A minibinder for Pyrococcus rubrerythrin

A tyrosine on a helix, flanked by leucines and positively charged side chains, marked the site addressed in this study. It belonged to the target, a rubrerythrin diiron-binding domain-containing protein from Pyrococcus. Every structure and outcome described here reflects a structure prediction model's reading of the interface, and none was measured in a laboratory.

Target sequence: MREELVEFERKLYNIYKLGELYARNENPKLVDIFQLLAEESLRHEKTLRTVNFKISGNITFPTIKDSPESLDELIREAIVAEEILAKVYLELAAGLDGSERDILRMMGEEALKHVYRLKLIYSR

Starting binder sequence: SKEEEREIESKIDKLEDYVEFAENNGVDDEEFLDDLKDIIDKMKDSSDIDEVDALNEKFVDIGEDYWDQN

Structure prediction before any mutation:
Amino acid sequence: MREELVEFERKLYNIYKLGELYARNENPKLVDIFQLLAEESLRHEKTLRTVNFKISGNITFPTIKDSPESLDELIREAIVAEEILAKVYLELAAGLDGSERDILRMMGEEALKHVYRLKLIYSR
Amino acid sequence: SKEEEREIESKIDKLEDYVEFAENNGVDDEEFLDDLKDIIDKMKDSSDIDEVDALNEKFVDIGEDYWDQN
């Protein structure tokens, strides 16, 4: 479970770096937003690797296409994936106490913030 | 034109969905939400696609500024 989340956060990092590349060509105003999203996904991956807690249970993880073929597809895919990821983090946090709970809750809230930003981009 | 009317309706739908999502997922800043809803109301009262586009841009700017600070 932990390794699956770590791998998914790394995949999101790569997706958002691809989004940055698409943005440079199609809408340069979005470059900074995708850089932020990528940086936060990388920080989430690092946090998951270094936090000493057990993640248990059977949870359906989000999936996302490895190489979305357009900026529009990338944004649509990321919205769905980040919504599911936020729910996963918040559900896992609810089963924990102390600092581990706070960490996973914050990661879930950050994933929700990613959804808010992506939806605004999609509404342009 | 009919294409413009459909485009306006689609923009309004997306922004209404955004506000509904925010309300359902823990955003409780009434002033922020009211500012967004006021923009949607102005969009609904407009028949000018250029005015609707400007209002949509304001909505997005308000949203981005909010998330930069929160």
């Amino acid at each position: 479970m932990r390794e699956e989340l770590v791998e998914f956060e790394r995949k999101l990092y790569n997706i958002y770096k691809l989004g940055e590349l698409y943005a440079r060509n199609e809408n340069p105003k979005l470059v900074d937003i995708f850089q932020l999203l990528a940086e936060e996904s990388l920080r989430h991956e690092k946090t998951l690797r270094t936090v000493n807690f057990k993640i248990s249970g059977n949870i359906t993880f989000p999936t996302i296409k490895d190489s979305p073929e357009s900026l529009d597809e990338l944004i649509r895919e990321a919205i769905v994936a980040e919504e599911i990821l936020a729910k996963v983090y918040l559900e896992l946090a609810a089963g924990l106490d102390g600092s581990e709970r706070d960490i996973l809750r914050m990661m879930g809230e950050e994933a929700l913030k990613h959804v808010y930003r992506l939806k605004l981009i999609y509404s342009r | 034109s009919k294409e413009e009317e459909r485009e306006i309706e689609s923009k309004i739908d997306k922004l209404e969905d955004y506000v509904e999502f925010a309300e359902n997922n823990g955003v409780d800043d009434e002033e922020f939400l009211d500012d967004l809803k006021d923009i949607i109301d102005k969009m609904k009262d407009s028949s000018d696609i250029d005015e609707v586009d400007a209002l949509n841009e304001k909505f997005v700017d308000i949203g981005e500024d909010y998330w930069d600070q929160n």

The 70-residue binder met the target mainly through its first and third helices. From helix 1, Tyr18 and Phe21 lay against target Tyr116 and Lys119. From helix 3, Phe59 covered target Leu120, Trp67 rested on target Lys113 and Tyr116, and Glu64 and Asp68 formed salt bridges with target Arg117. All substitutions were made in the binder, each time in the best design so far, called the incumbent.

1. With phenylalanine 21 changed to tryptophan, the design was predicted to bind worse than the starting binder. The indole kept this helix 1 position's contacts with target Glu83, Val115, Tyr116 and Lys119, reached Leu112 and hydrogen bonded to Glu83. Meanwhile, binder Glu64 switched its salt bridge from target Arg117 to Arg124, so the larger ring may have unsettled the fit elsewhere.

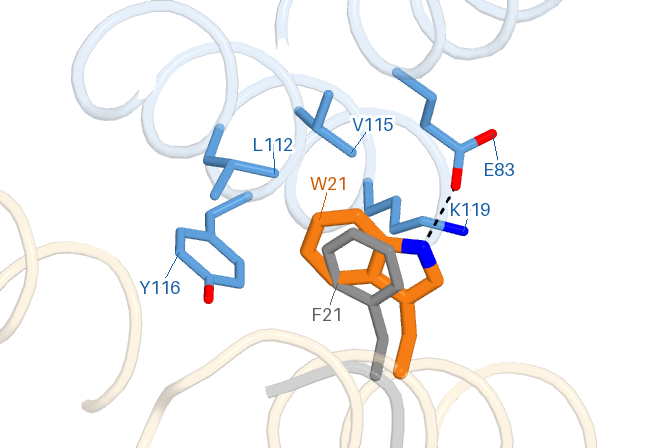
Phenylalanine 21 (old side chain, gray) to tryptophan (new, orange), with target Glu83, Leu112, Val115, Tyr116 and Lys119 in blue. Throughout, dashed lines are the polar contacts of just the one model drawn; some don't hold up in repeat predictions, and the text doesn't count them.

2. Lysine 14 to glutamine, valine 27 to glutamate and valine 60 to asparagine gave a design predicted to bind far worse. The original residues had touched target Tyr122, Tyr116 and Arg124, respectively, and the variant could not be placed reliably. Making both valines polar plausibly weakened the packing, although no single substitution could be blamed.

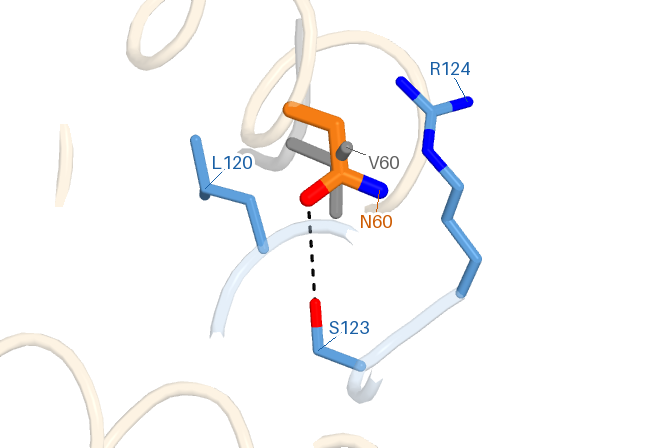
Valine 60 to asparagine, beside target Leu120, Ser123 and Arg124.

3. A design combining lysine 14 to threonine, glycine 63 to tyrosine and glutamate 64 to isoleucine was also predicted to bind far worse. No dependable complex emerged. In helix 3, Gly63 had grazed target Leu120 and Glu64 had paired with target Arg117, so crowding and a lost charge pair were both possible causes.

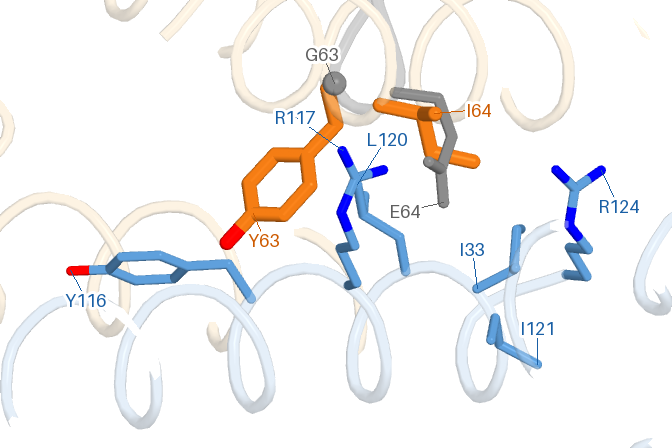
Glutamate 64 to isoleucine and glycine 63 to tyrosine, overlaid on the earlier pose near target Ile33, Tyr116, Arg117 and Leu120.

4. After substitution of alanine 22 to isoleucine in helix 1, the binder was predicted to bind better. Alanine had scarcely reached target Tyr116, whereas the branched side chain rested against it. Binder Asn25 also settled against target Leu112 and Tyr116, and binder Tyr18 hydrogen bonded to the Tyr116 backbone, though Phe21 lost contact with target Glu83. Fuller burial of the target tyrosine was the likely benefit, and this design became the incumbent.

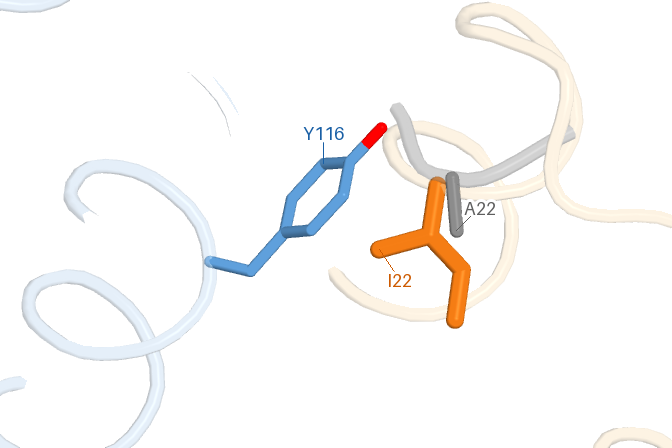
Alanine 22 to isoleucine, next to target Tyr116.

5. Tryptophan 67 to leucine, late in helix 3, produced a design predicted to bind worse. Leucine preserved the packing against target Tyr116 and Arg117 and the backbone hydrogen bond to Arg117, and it added contact with target Lys113. These contacts did not explain the decline.

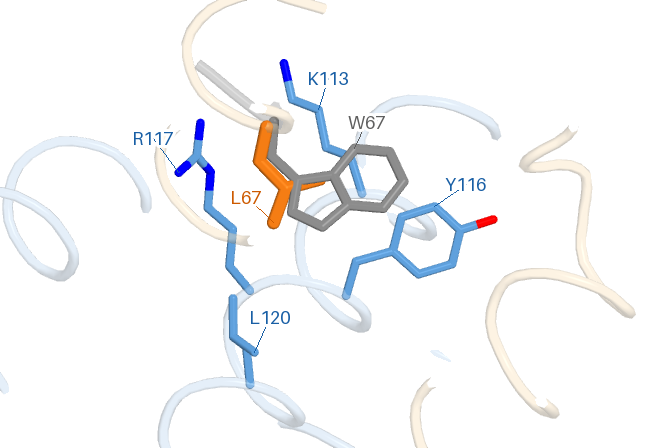
Tryptophan 67 to leucine, among target Lys113, Tyr116, Arg117 and Leu120.

6. When tyrosine 18 was changed to alanine, the design was predicted to bind far worse. The tyrosine had spanned target Tyr116, Lys119 and Leu120, while the methyl group only brushed Lys119. Binder Lys14, Leu15 and Asp17 found new contacts, but Asn25 and Val27 came away from target Tyr116, and Asn56 lost its hydrogen bond to target Ser123. In this background, the gains apparently did not replace the ring.

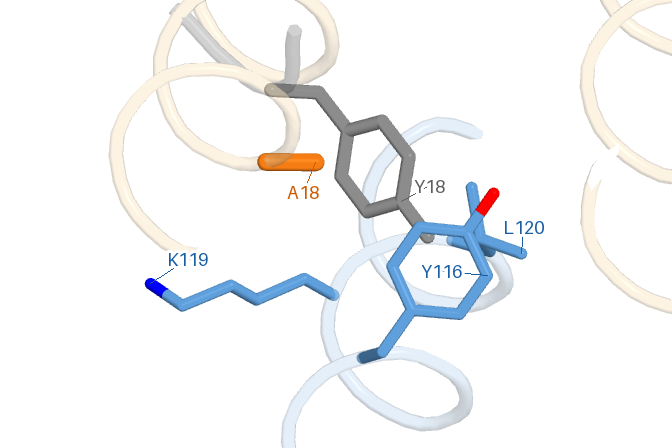
Tyrosine 18 to alanine, facing target Tyr116, Lys119 and Leu120.

7. Leucine 15 to asparagine, glycine 63 to tryptophan and tryptophan 67 to glutamate together yielded a design predicted to bind far worse. Its position on the target was uncertain. Added polarity near target Ser123, bulk beside Leu120 and the loss of a nonpolar cover for Tyr116 and Arg117 could each have contributed.

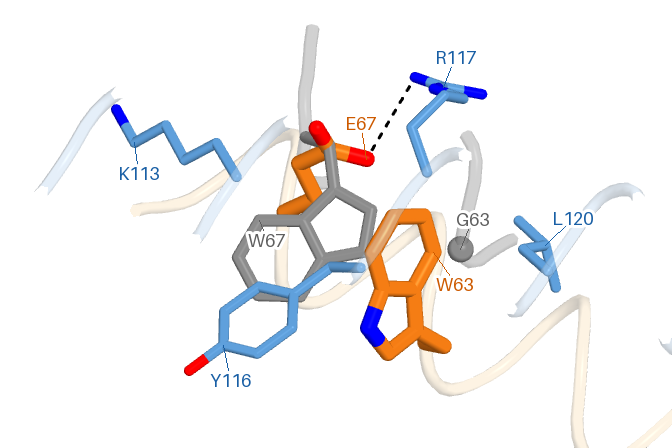
Tryptophan 67 to glutamate and glycine 63 to tryptophan, with target Lys113, Tyr116, Arg117 and Leu120.

8. The design carrying phenylalanine 32 to tyrosine, in helix 2, was predicted to bind worse. Neither ring contacted the target consistently, leaving the new hydroxyl without a partner there. Binder Phe21 gained packing against target Glu83 and Leu112, while Tyr18 lost its hydrogen bond to the target Tyr116 backbone, suggesting an indirect effect.

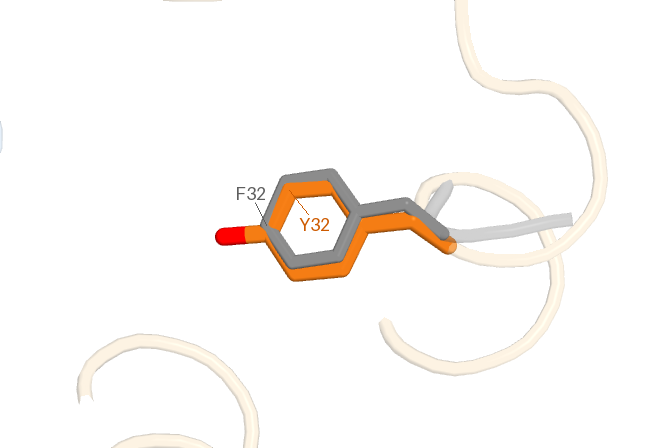
Phenylalanine 32 to tyrosine, with no target residue near enough to show.

9. Glycine 63 to phenylalanine, made alone, left a design predicted to bind far worse. It had no well-defined bound arrangement, like the earlier designs with tyrosine or tryptophan here. Helix 3 probably passed too close to target Leu120 at this point to admit an aromatic ring.

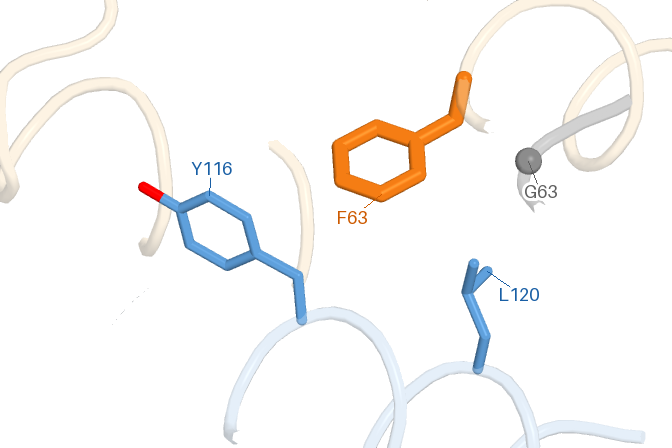
Glycine 63 to phenylalanine, near target Tyr116 and Leu120.

10. With tyrosine 18 to alanine, aspartate 53 to threonine and tryptophan 67 to leucine combined, the design was predicted to bind better. Ala18 now lay against target Tyr116, and Leu67 against target Lys113, Tyr116 and Arg117. Binder Lys14 gained packing with target Tyr122 and Ser123, as did Leu15 with Ser123, while Asn25 and Val27 left Tyr116. Position 53 in helix 3 made no lasting target contact before or after. The substitutions at 18 and 67 had each been unfavorable alone, so shrinking both may have let the helices settle differently, but a role for Thr53 could not be excluded. All three were carried forward.

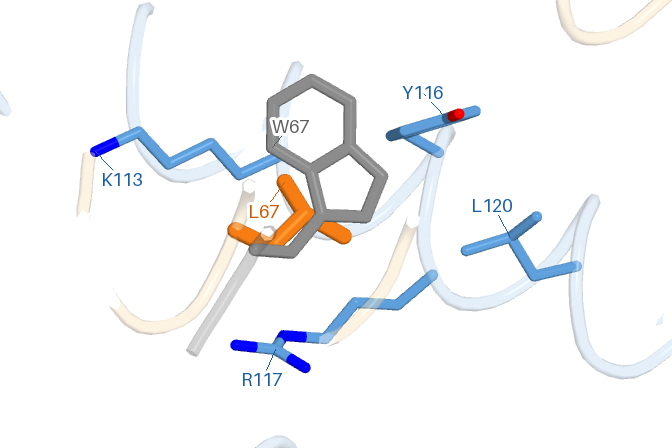
Tryptophan 67 to leucine, shown with target Lys113, Tyr116, Arg117 and Leu120.

11. Changing lysine 11, lysine 14 and aspartate 17 all to tryptophan gave a design predicted to bind far worse. In the incumbent, Lys14 had hydrogen bonded to the target Tyr122 backbone and Asp17 had paired with target Lys119. The variant found no convincing placement, perhaps because bulky rings did not suit this polar stretch of helix 1.

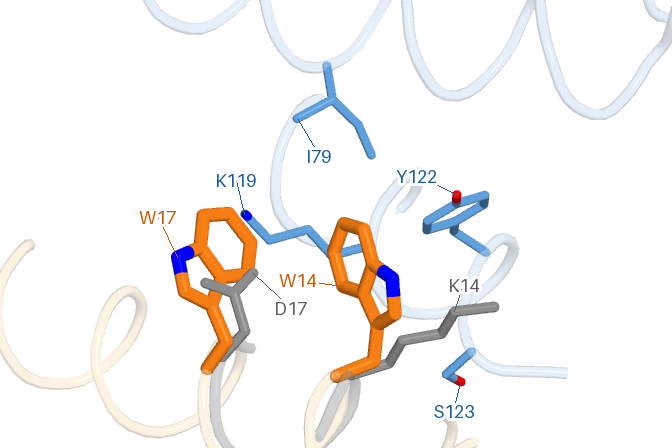
Lysine 14 and aspartate 17 to tryptophan, overlaid on the earlier pose near target Ile79, Lys119, Tyr122 and Ser123.

12. The combination of asparagine 25 to glutamate, glutamate 57 to aspartate and glutamate 64 to isoleucine was predicted to bind far worse. Loop position 25 still touched target Leu112, and Ile64 gained packing against target Ile33, Arg117 and Leu120, but the shorter Asp57 lost the salt bridge to target Arg124. In helix 1, Lys11 gained hydrogen bonds while Lys14, Ala18 and Phe21 gave up interactions. The losses seemingly outweighed the gains, though the substitutions' effects could not be separated.

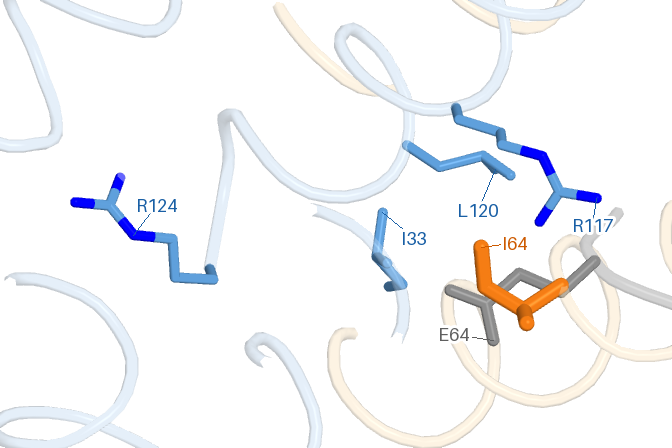
Glutamate 64 to isoleucine, among target Ile33, Arg117, Leu120 and Arg124.

13. On substitution of aspartate 17 to threonine, the binder was predicted to bind worse. The neutral side chain could not maintain the salt bridge to target Lys119. Binder Lys14 also lost its hydrogen bond to target Tyr122, and Leu15 its contact with target Ser123, suggesting that the charge pair helped hold helix 1 in place.

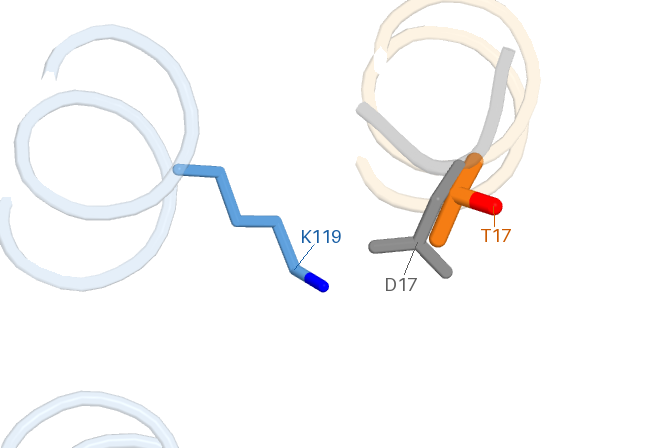
Aspartate 17 to threonine, opposite target Lys119.

14. Leucine 67 to phenylalanine resulted in a design predicted to bind far worse. Leucine had contacted target Lys113, Tyr116 and Arg117, but the ring met only Tyr116. A branched aliphatic group appeared to fit between the long basic side chains more readily in this incumbent.

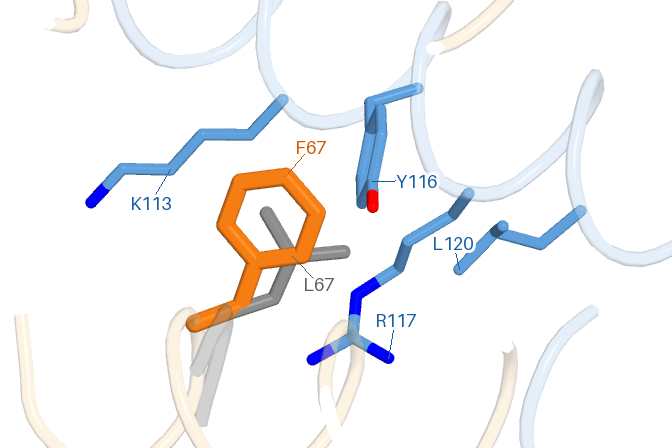
Leucine 67 to phenylalanine, with target Lys113, Tyr116, Arg117 and Leu120.

15. Phenylalanine 32 to tyrosine was tried again on the current incumbent, and the design was predicted to bind better. Here the phenylalanine already skimmed target Tyr116, and the added hydroxyl formed a hydrogen bond to it. Binder Glu57 also gained packing against target Arg124. A partner within reach probably explained the contrast with design 8, and Tyr32 was retained.

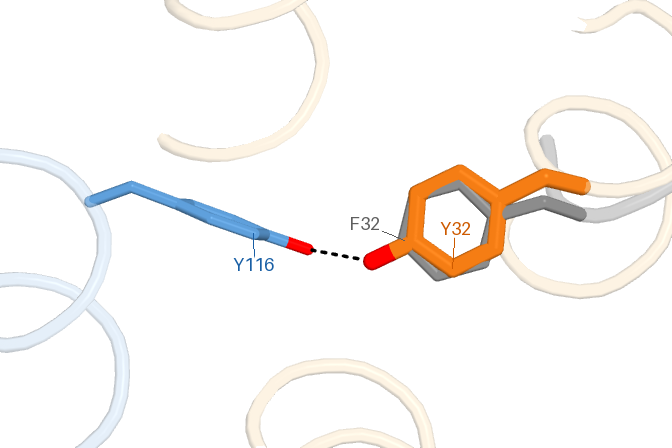
Phenylalanine 32 to tyrosine, beside target Tyr116.

16. With glutamate 57 changed to tyrosine, the design was predicted to bind about as well as the incumbent. The salt bridge to target Arg124 disappeared, but packing remained, and an aromatic ring against arginine may have compensated. The incumbent kept its glutamate.

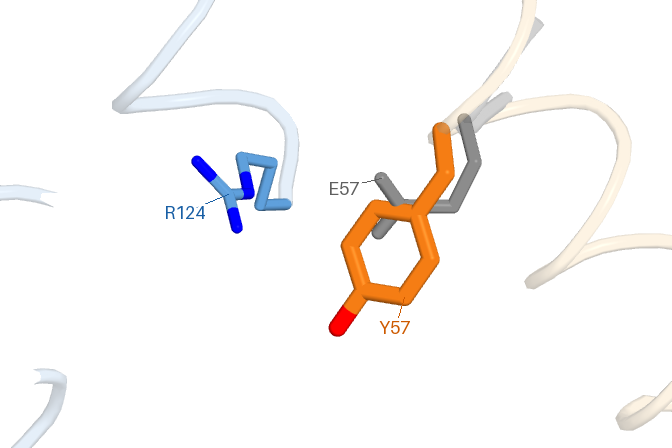
Glutamate 57 to tyrosine, next to target Arg124.

17. A design with lysine 11 to glutamate, valine 60 to tryptophan and leucine 67 to lysine was predicted to bind far worse. It docked differently: position 60 moved from target Leu120 and Arg124 to Leu112, Lys113 and Tyr116, position 67 moved to target Met106, and Glu11 had no regular partner. Bulk at 60 or a positive charge facing target Lys113 and Arg117 might have caused the displacement.

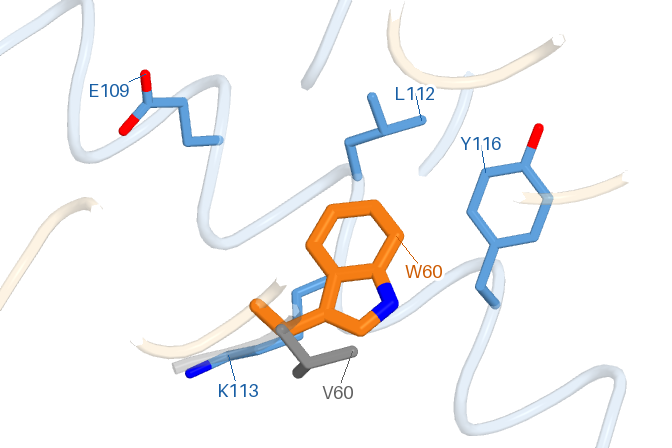
Valine 60 to tryptophan, with the old binder overlaid on the new pose near target Glu109, Leu112, Lys113 and Tyr116.

18. Serine 47 to aspartate left predicted binding essentially unchanged. Neither side chain engaged the target from this loop, which was consistent with the neutral result. The substitution was not kept.

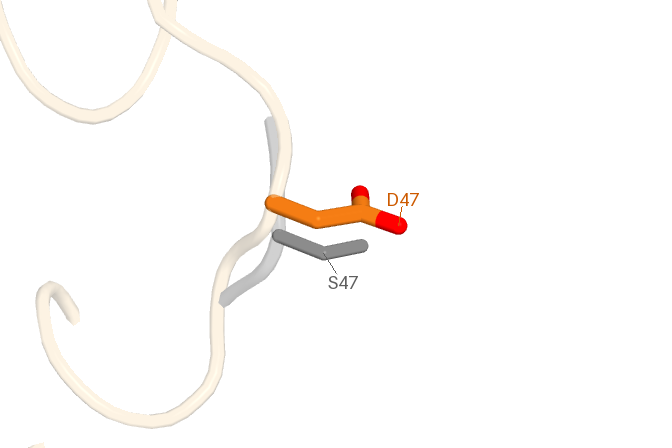
Serine 47 to aspartate, with no target residue close enough to appear.

19. Once leucine 67 was changed back to tryptophan, the design was predicted to bind worse. The indole touched target Lys113 and Tyr116 but lost Arg117. Set beside design 5, this suggested that the preferred side chain at 67 depended on the rest of the binder.

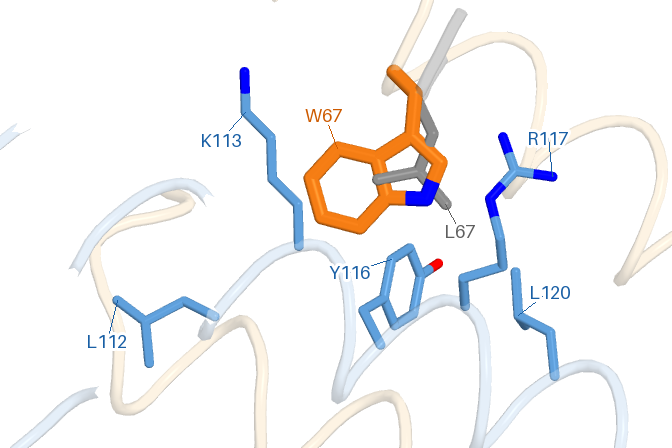
Leucine 67 to tryptophan, among target Leu112, Lys113, Tyr116, Arg117 and Leu120.

The best design overall was design 15, which had a confidently modelled interface and was predicted to bind far better than the starting binder. It carried tyrosine 18 to alanine, alanine 22 to isoleucine, phenylalanine 32 to tyrosine, aspartate 53 to threonine and tryptophan 67 to leucine.

Final binder sequence: SKEEEREIESKIDKLEDAVEFIENNGVDDEEYLDDLKDIIDKMKDSSDIDEVTALNEKFVDIGEDYLDQN

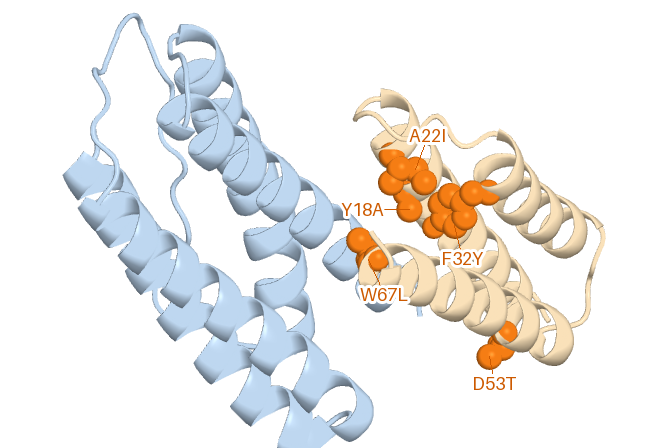
The whole final complex, with the target in pale blue, the binder in pale orange and side chains that differ from the start as orange spheres.

The predictions favored a binder that surrounded target Tyr116 with well-fitted nonpolar side chains: phenylalanine at 21, isoleucine at 22, and alanine at 18 together with leucine at 67. That last pair was favored only when introduced jointly, alongside Thr53, and tyrosine at 32 only where its hydroxyl could reach Tyr116. Binder Phe59 and Val60 covered target Leu120. Around this core, acidic side chains at 17, 57 and 68 met target Lys119, Arg124 and Arg117, respectively, with tyrosine an acceptable alternative at 57, and binder Lys14 bonded to the target Tyr122 backbone. The predictions disfavored an aromatic ring in place of Gly63, a larger ring at 21, loss of the acid at 17 and, in the final arrangement, an aromatic residue at 67. They also disfavored combinations that put polar or charged groups at 60 or 67, or crowded the polar part of helix 1 with tryptophans.